# Refining a minibinder against a tetrapyrrole methylase domain-containing protein

The surface covered by this binder is a patchwork of helices and loops, where exposed aromatic rings lie among charged side chains. It belongs to a bacterial tetrapyrrole methylase domain-containing protein, and the 92-residue minibinder meets it mainly through helix 2.

Target sequence: MKNLKKILFLSFFLISLNFSLAQAEGRLYLVSTGVGDPDNLTLRAYEVIKKADVIFCSKWTCERVKNLIEGKEVYDAGFGIFHLFYRKDRGNPKSQIEIKSLSFDEKEKRKELEKITKIIREAVKQGKVVAVLEDGDPTIYGPHIWYVEAFKDLNPEIIPGVSSFNAANAAIRKSITGGKAQSVTLAAGFSDLEALAKTGTNLVIFTMRIKDITEVLKKIEKYYSPKTQVIFVLHAGYKEKERVIAGTFEDIYEKIRGIQLPFEYLVYVGDFGDFDE

Starting binder: SPKSAVTRKQLDAIIELAKSPSDDPAEYVIDILTEAHHYLDYLGSPKSLKLARMAKKLLDLAEDIKEADEDEKKDLKKKLLKAAKDFGDELF

Modelled complex:
Amino acid sequence: MKNLKKILFLSFFLISLNFSLAQAEGRLYLVSTGVGDPDNLTLRAYEVIKKADVIFCSKWTCERVKNLIEGKEVYDAGFGIFHLFYRKDRGNPKSQIEIKSLSFDEKEKRKELEKITKIIREAVKQGKVVAVLEDGDPTIYGPHIWYVEAFKDLNPEIIPGVSSFNAANAAIRKSITGGKAQSVTLAAGFSDLEALAKTGTNLVIFTMRIKDITEVLKKIEKYYSPKTQVIFVLHAGYKEKERVIAGTFEDIYEKIRGIQLPFEYLVYVGDFGDFDE
Amino acid sequence: SPKSAVTRKQLDAIIELAKSPSDDPAEYVIDILTEAHHYLDYLGSPKSLKLARMAKKLLDLAEDIKEADEDEKKDLKKKLLKAAKDFGDELF
């Protein structure tokens, strides 16, 4: 009788301890920090960042929101690790010839991924909140969306926010679905922009890594009217830097001549509605 | 600070790549230069914007080398080497 009571007590204690440890698991978030000025984020993003114990961010993101993450454990988010998840051919299986030995670059990227993985899994196991920060919205050309795939078993939550698309829409004060447009297509320099232009869609071009935007525009202009609107939005969401340069194919090249384009700008091509006449 | 855009070790790796007759810029180099371009542009001071243009030039050269024929790569690597040294001199 006494031995049975000891066994039952110890078993109940061990079960209770294991249950408490299981309930103490942390969370992983992929969090939009919005674009532009640091206050241009959602309340949900702010609350998640506030409660986070561990932050991952790229250099520019960490600097942009440094007051929000002050005093937290901060790590580099591993810009370029997305290459391990996205093929150069954008998923075209016909371009994959064969599996080859890893290049030095791939080996270094995998080491960085292993380091990030160890930090995240240990933090979550310890009941910590981990936030991976992304400028704009993580689901719209976000270089850190791979975290969702890599840590699928942790069921990471995406906290959406203001993309450069949203901020640029506000800056131009036009309805992107207004006018005679039947579609709006978000595209990038690696997209088949001529094929998209042939459809007559309104284009919103994310311009990172575009060497010469004028060459891109000249390639697609033959599929549009000379009166088709072309709008540049520079530094969308930055109160003091934001600039809109609006024109058509007839005059846009003159309007942008001599302008030093920043890293972050969007180009709109299409038939967009006006609210002001 | 602008000096945070690239470490001296990272710059040395780009310079050694530019000196190598057979090595192509890996995505590692592209990623370093993309981050540097973005960060320097964000900082926005006249010096940082000058450095951002230099980083963009390096990035464009590195991507050109990846797409070039073997005959063209030699000349492009000479340009990359000069641009990388100029960037380092301005940055540090």
């Amino acid at each position: 009788m006494k031995n049975l009571k000891k066994i039952l007590f110890l078993s109940f204690f061990l079960i209770s301890l294991n249950f408490s440890l299981a309930q103490a698991e942390g969370r992983l978030y992929l969090v939009s920090t919005g674009v532009g000025d640091p206050d241009n984020l959602t309340l949900r993003a702010y609350e998640v960042i506030k409660k986070a114990d561990v932050i991952f961010c790229s250099k520019w993101t960490c600097e942009r929101v440094k007051n929000l993450i002050e005093g937290k454990e901060v790590y580099d988010a591993g810009f370029g690790i997305f290459h391990l998840f996205y093929r150069k051919d954008r998923g075209n299986p016909k371009s994959q010839i064969e599996i080859k030995s890893l290049s030095f670059d791939e080996k270094e990227k995998r080491k960085e991924l292993e380091k990030i993985t160890k930090i995240i899994r240990e933090a979550v196991k310890q009941g910590k909140v981990v936030a991976v920060l992304e400028d704009g919205d993580p689901t719209i050309y976000g270089p850190h969306i791979w975290y969702v795939e890599a840590f699928k078993d942790l069921n990471p939550e995406i906290i959406p926010g203001v993309s450069s698309f949203n901020a640029a829409n506000a800056a131009i004060r036009k309805s992107i679905t207004g006018g005679k447009a039947q579609s709006v297509t978000l595209a990038a320099g690696f997209s088949d922009l001529e094929a998209l232009a042939k459809t007559g869609t309104n284009l919103v071009i994310f311009t990172m890594r575009i060497k010469d935007i004028t060459e891109v525009l000249k390639k697609i202009e033959k599929y549009y009217s000379p009166k088709t609107q072309v709008i540049f939005v520079l530094h969308a969401g930055y109160k003091e830097k934001e600039r809109v340069i609006a024109g058509t194919f007839e005059d846009i090249y003159e309007k942008i001549r001599g302008i030093q384009l920043p890293f972050e700008y969007l180009v709109y091509v299409g038939d967009f509605g006006d609210f002001d006449e | 600070s602008p000096k945070s855009a690239v470490t001296r070790k990272q710059l040395d790796a780009i310079i050694e790549l530019a000196k190598s007759p057979s090595d192509d810029p890996a995505e590692y180099v592209i990623d370093i230069l993309t981050e540097a371009h973005h960060y320097l542009d964000y900082l926005g001071s006249p010096k940082s914007l000058k450095l951002a243009r230099m980083a963009k030039k390096l990035l464009d050269l590195a991507e050109d080398i990846k797409e070039a024929d073997e005959d063209e790569k030699k000349d492009l690597k000479k340009k990359l080497l000069k641009a990388a040294k100029d960037f380092g001199d301005e940055l540090f």

All structures and binding outcomes here are computed, and none has been checked by experiment. Each variant is made from the baseline, the best design so far, and compared with it.

## 1. T34D, E35W and H38W

In helix 2, T34 rests on the target's F79 and F263, and E35 on its W60 and F79. Binder H38 touches target W60 and F263 and hydrogen-bonds to target E264.

This variant is predicted to be a far weaker binder and has no reliable pose. A new charge and two bulky rings may overwhelm this aromatic patch, though their effects cannot be separated.

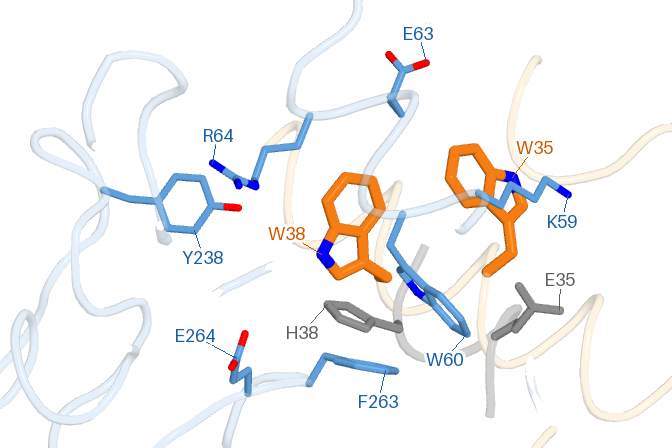
H38W and E35W near target W60, F263 and E264, with old side chains gray, new ones orange and target residues blue. Throughout, dashed lines are the polar contacts of just the one model drawn; only those that persist from model to model count as bonds in the text.

## 2. V6T, E27D and Y39V

Loop residue V6 grazes target K59. In helix 2, E27 bonds to target H83 and R209, while Y39 lies against target K59 and W60.

Grafting these replacements onto the baseline greatly loosens its predicted grip. No dependable pose emerges, so lost reach from the shorter side chains at 27 and 39 is only a possible cause.

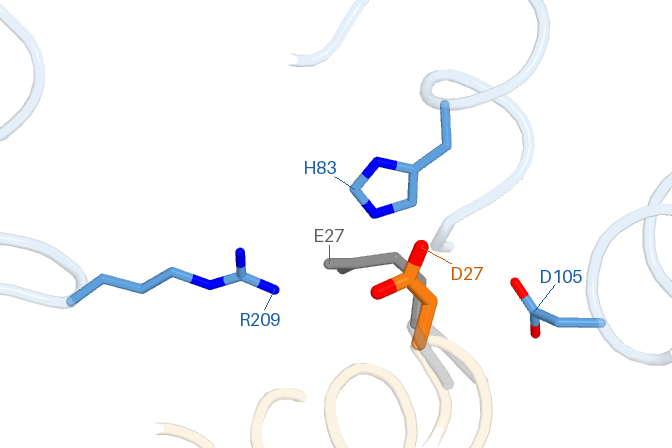
E27D laid onto the baseline's pose, beside target H83, D105 and R209.

## 3. E27T, H38W and Y39E

These helix 2 positions span the site: E27 meets target H83 and R209, H38 meets target W60, F263 and E264, and Y39 meets target K59 and W60.

Predicted binding is about unchanged, and the starting design remains the baseline. T27 touches target H83 and L102, W38 keeps the histidine's partners and adds target D135, and E39 makes little contact. Gains and losses may cancel. Tryptophan can evidently fit at 38, at least in this combination.

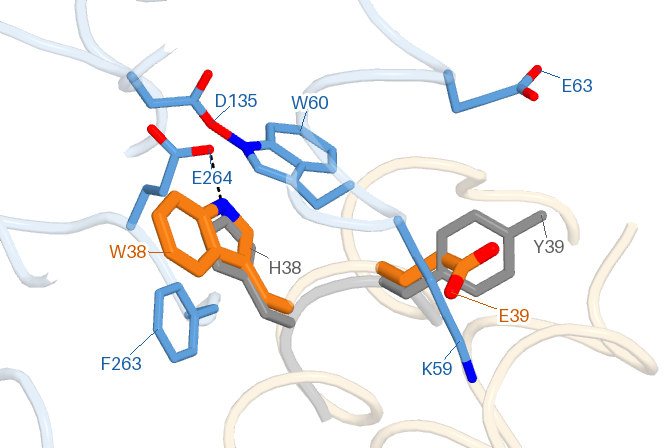
H38W and Y39E with target K59, W60, D135, F263 and E264.

## 4. K66E

K66, in helix 3, has no steady contact with the target.

For this binder, K66E is predicted to help binding, and it joins the baseline. E66 just brushes target K88, so reversing the charge may turn mild repulsion into attraction. Elsewhere, binder D24 gains contact with target F104.

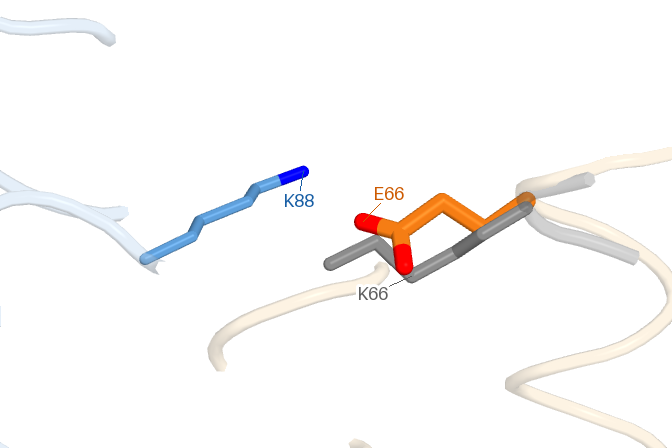
K66E beside target K88.

## 5. Q10E and P25V

Q10 in helix 1 lightly touches target K59, and P25 in helix 2 skims target D105.

The model suggests that this pair raises affinity, and both are carried forward. E10 forms a salt bridge with target K59, while V25 has no lasting contact. The new charge pair may help, as may a change in the helix on losing proline.

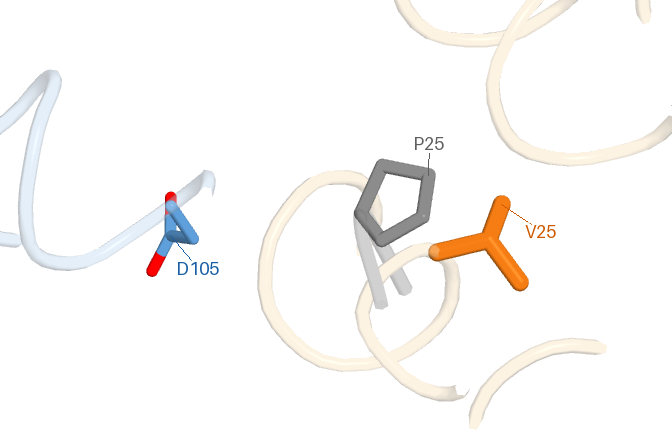
P25V beside target D105.

## 6. D31S, Y42L and E63M

In helix 2, D31 touches target F79, G80 and K109 but lies near the like-charged target D105. Binder Y42 rests on target E63, R64 and Y238. The binder's own E63, in helix 3, pairs with target R209.

The resulting variant is predicted to bind more strongly and becomes the baseline. S31 hydrogen-bonds to target D105 and K109, L42 adds target W60 to the tyrosine's partners, and M63 lies along target R209 and K211. Reduced repulsion and better nonpolar packing probably contribute, but no single replacement can take the credit.

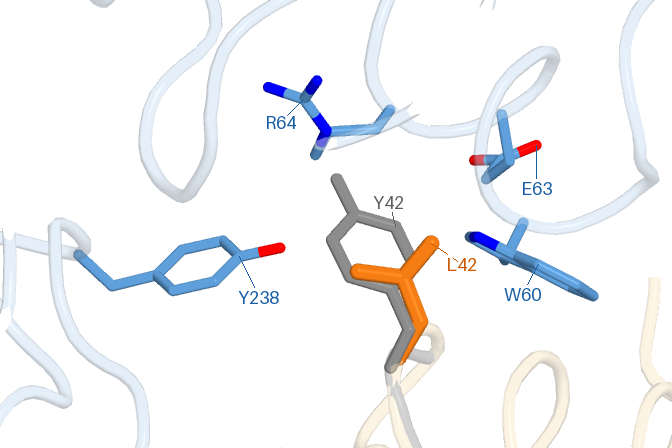
Y42L among target W60, E63, R64 and Y238.

## 7. D24N

D24, early in helix 2, touches target S103 and hydrogen-bonds to the backbone of target F104.

Putting D24N into the baseline loosens its modelled grip, so it is dropped. N24 only grazes target D105, and binder A13 and L17 lose contact with target F104. A carboxylate generally accepts backbone hydrogen bonds more strongly than an amide does, which may hold this target segment in place.

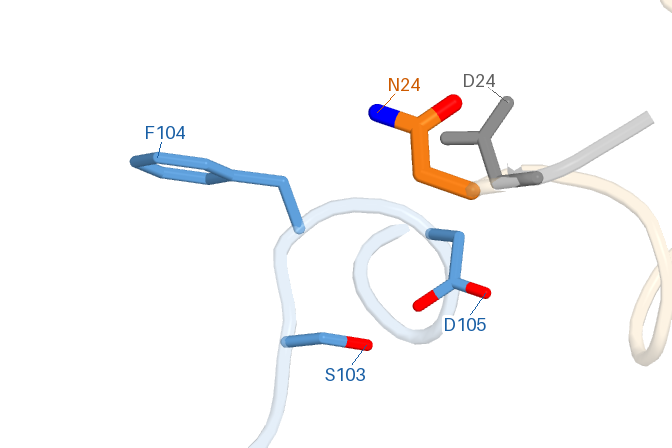
D24N with target S103, F104 and D105.

## 8. T34S and D41M

Along helix 2, T34 contacts target F79 and F263. Binder D41 sits against target P262 and F263, hydrogen-bonding to the latter's backbone.

The prediction is much weaker binding, and the baseline stands. S34 keeps only target F79, and M41 finds no steady partner. Removing both a methyl group and a hydrogen bond probably releases the target's F263 loop.

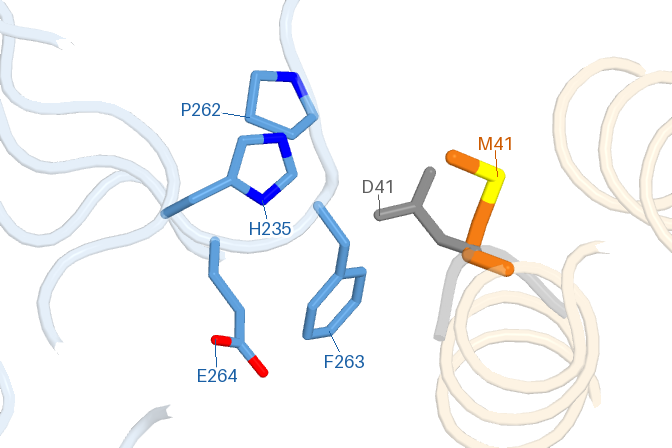
D41M near target H235, P262, F263 and E264.

## 9. D24E

This replacement keeps the charge but lengthens the side chain that meets target S103 and the F104 backbone.

In this binder, D24E is expected to hinder binding and is set aside. Like asparagine, E24 merely brushes target D105, and binder A13 and L17 again lose target F104. Together, the two variants suggest that both aspartate's charge and its length matter.

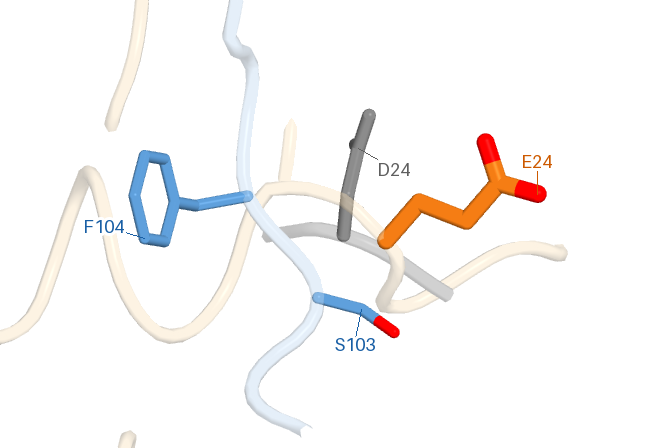
D24E beside target S103 and F104.

## 10. L42R

L42, in helix 2, nestles among target W60, E63, R64 and Y238.

The model puts affinity far lower with L42R, so leucine stays. R42 hydrogen-bonds to target H235 and Y238 and forms a salt bridge with target E264, but leaves target E63 and R64. The new polar bonds probably fail to repay the lost packing and the cost of drawing a charge out of water.

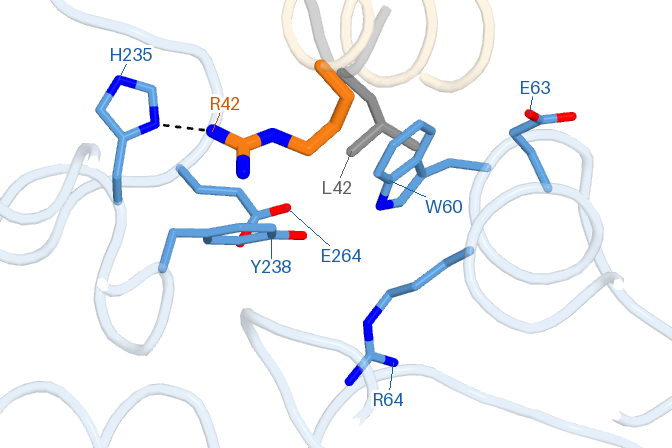
L42R among target W60, E63, R64, H235, Y238 and E264.

## 11. Y28N and E35Q

In helix 2, Y28 leans on target F104 and D105. Binder E35 hydrogen-bonds to the backbone of target K59 and touches target K59, W60 and F79, close to the target's acidic D76.

This variant is a weaker predicted binder and is not kept. N28 loses target F104, while Q35 loses target K59. Either loss could outweigh any benefit from removing the like charge near target D76.

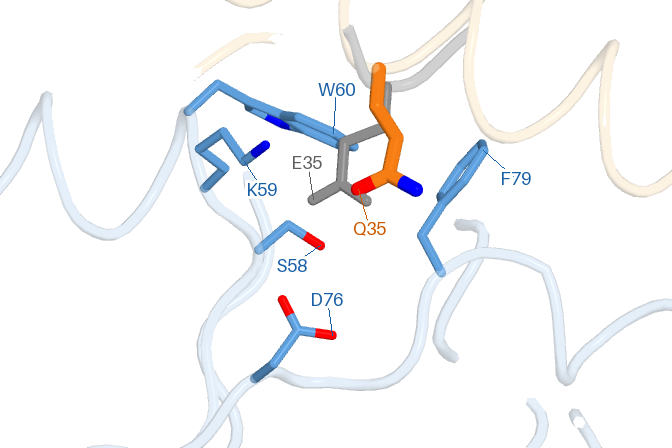
E35Q with target K59, W60, D76 and F79.

## 12. K56L

K56 reaches from helix 3 to hydrogen-bond with the backbone of target K211.

Grafting K56L onto the baseline sharply loosens its computed grip, so lysine remains. Leucine's side chain cannot make that bond, which may matter, but without a trustworthy pose the contacts cannot explain so large a drop.

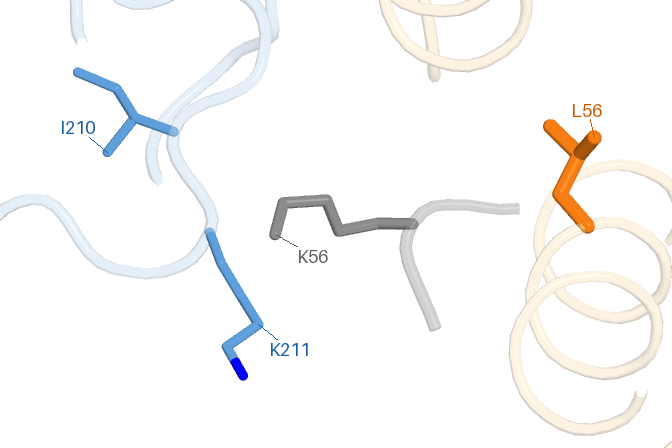
K56L laid onto the baseline's pose, beside target I210 and K211.

## 13. L17V and E35K

L17 in helix 1 touches target F104, while E35 bonds to the target's K59 backbone near target D76.

Binding is predicted to be greatly weakened, and neither replacement is retained. V17 loses target F104, probably for lack of reach. K35 keeps target W60 and F79 but loses the backbone bond, and it forms no salt bridge with target D76.

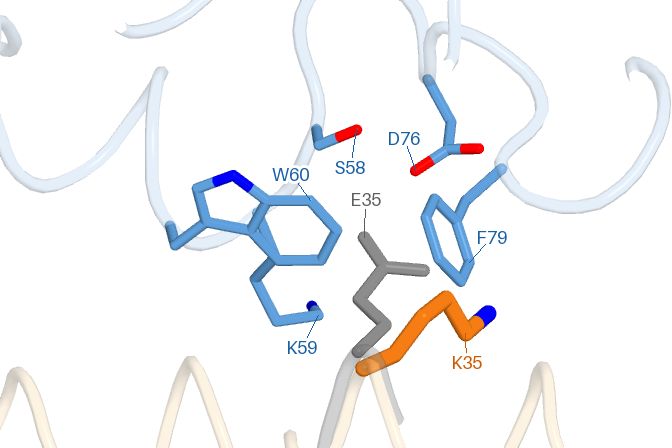
E35K with target K59, W60, D76 and F79.

## 14. S4N and E35K

Loop residue S4 uses its backbone to hydrogen-bond with target K59, which binder E35 also engages.

For this binder, the pair is predicted to hinder binding, leaving the baseline in place. N4 preserves its backbone bond. K35 again loses target K59 and here lies near the positive target K109. Charge reversal at 35 is a plausible cause, although it is never tested alone.

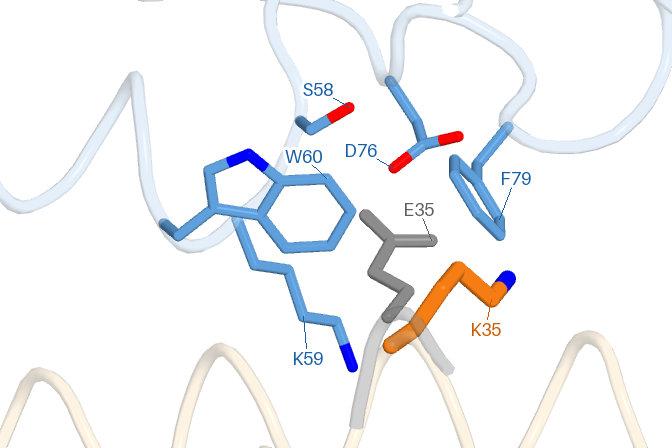
E35K near target S58, K59, W60, D76 and F79.

## What this target wants from a binder

The best design is variant 6, carrying Q10E, P25V, D31S, Y42L, E63M and K66E. It is predicted to bind far better than the start, with a confidently modelled interface.

Final binder: SPKSAVTRKELDAIIELAKSPSDDVAEYVISILTEAHHYLDLLGSPKSLKLARMAKKLLDLAMDIEEADEDEKKDLKKKLLKAAKDFGDELF

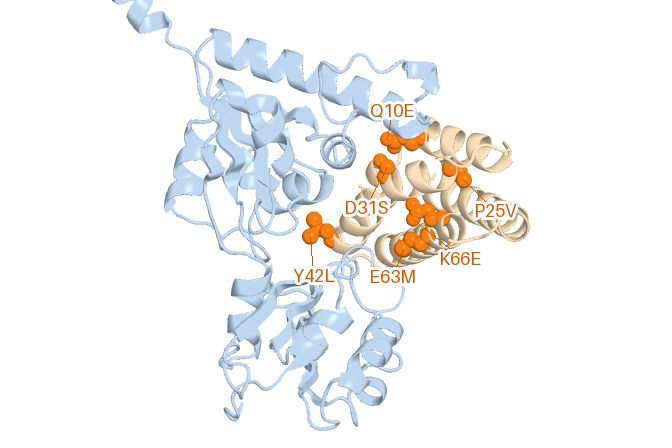
The final complex, with the target pale blue, the binder pale orange and side chains that differ from the start as orange spheres.

The predictions favor an interface carried by helix 2. Binder T34, E35, H37 and H38 cover the target's aromatic W60, F79 and F263, with a nonpolar leucine at 42 alongside. A small, neutral hydrogen-bonding residue appears to suit position 31. Binder A13, L17 and Y28 supply nonpolar packing around target F104.

They also favor side chains that bond to the target's backbone: aspartate at 24 and lysine at 56, both tested singly, and probably glutamate at 35 and aspartate at 41. At the rim, glutamate is preferred to lysine at 66. Binder E10, V25 and M63 are supported only in combination, and the E10 salt bridge is absent from the final model.

The predictions argue against neutralizing or lengthening D24, placing arginine at 42 or leucine at 56, and, less certainly, trimming the side chains at 17, 28 and 34 or reversing the charge at 35.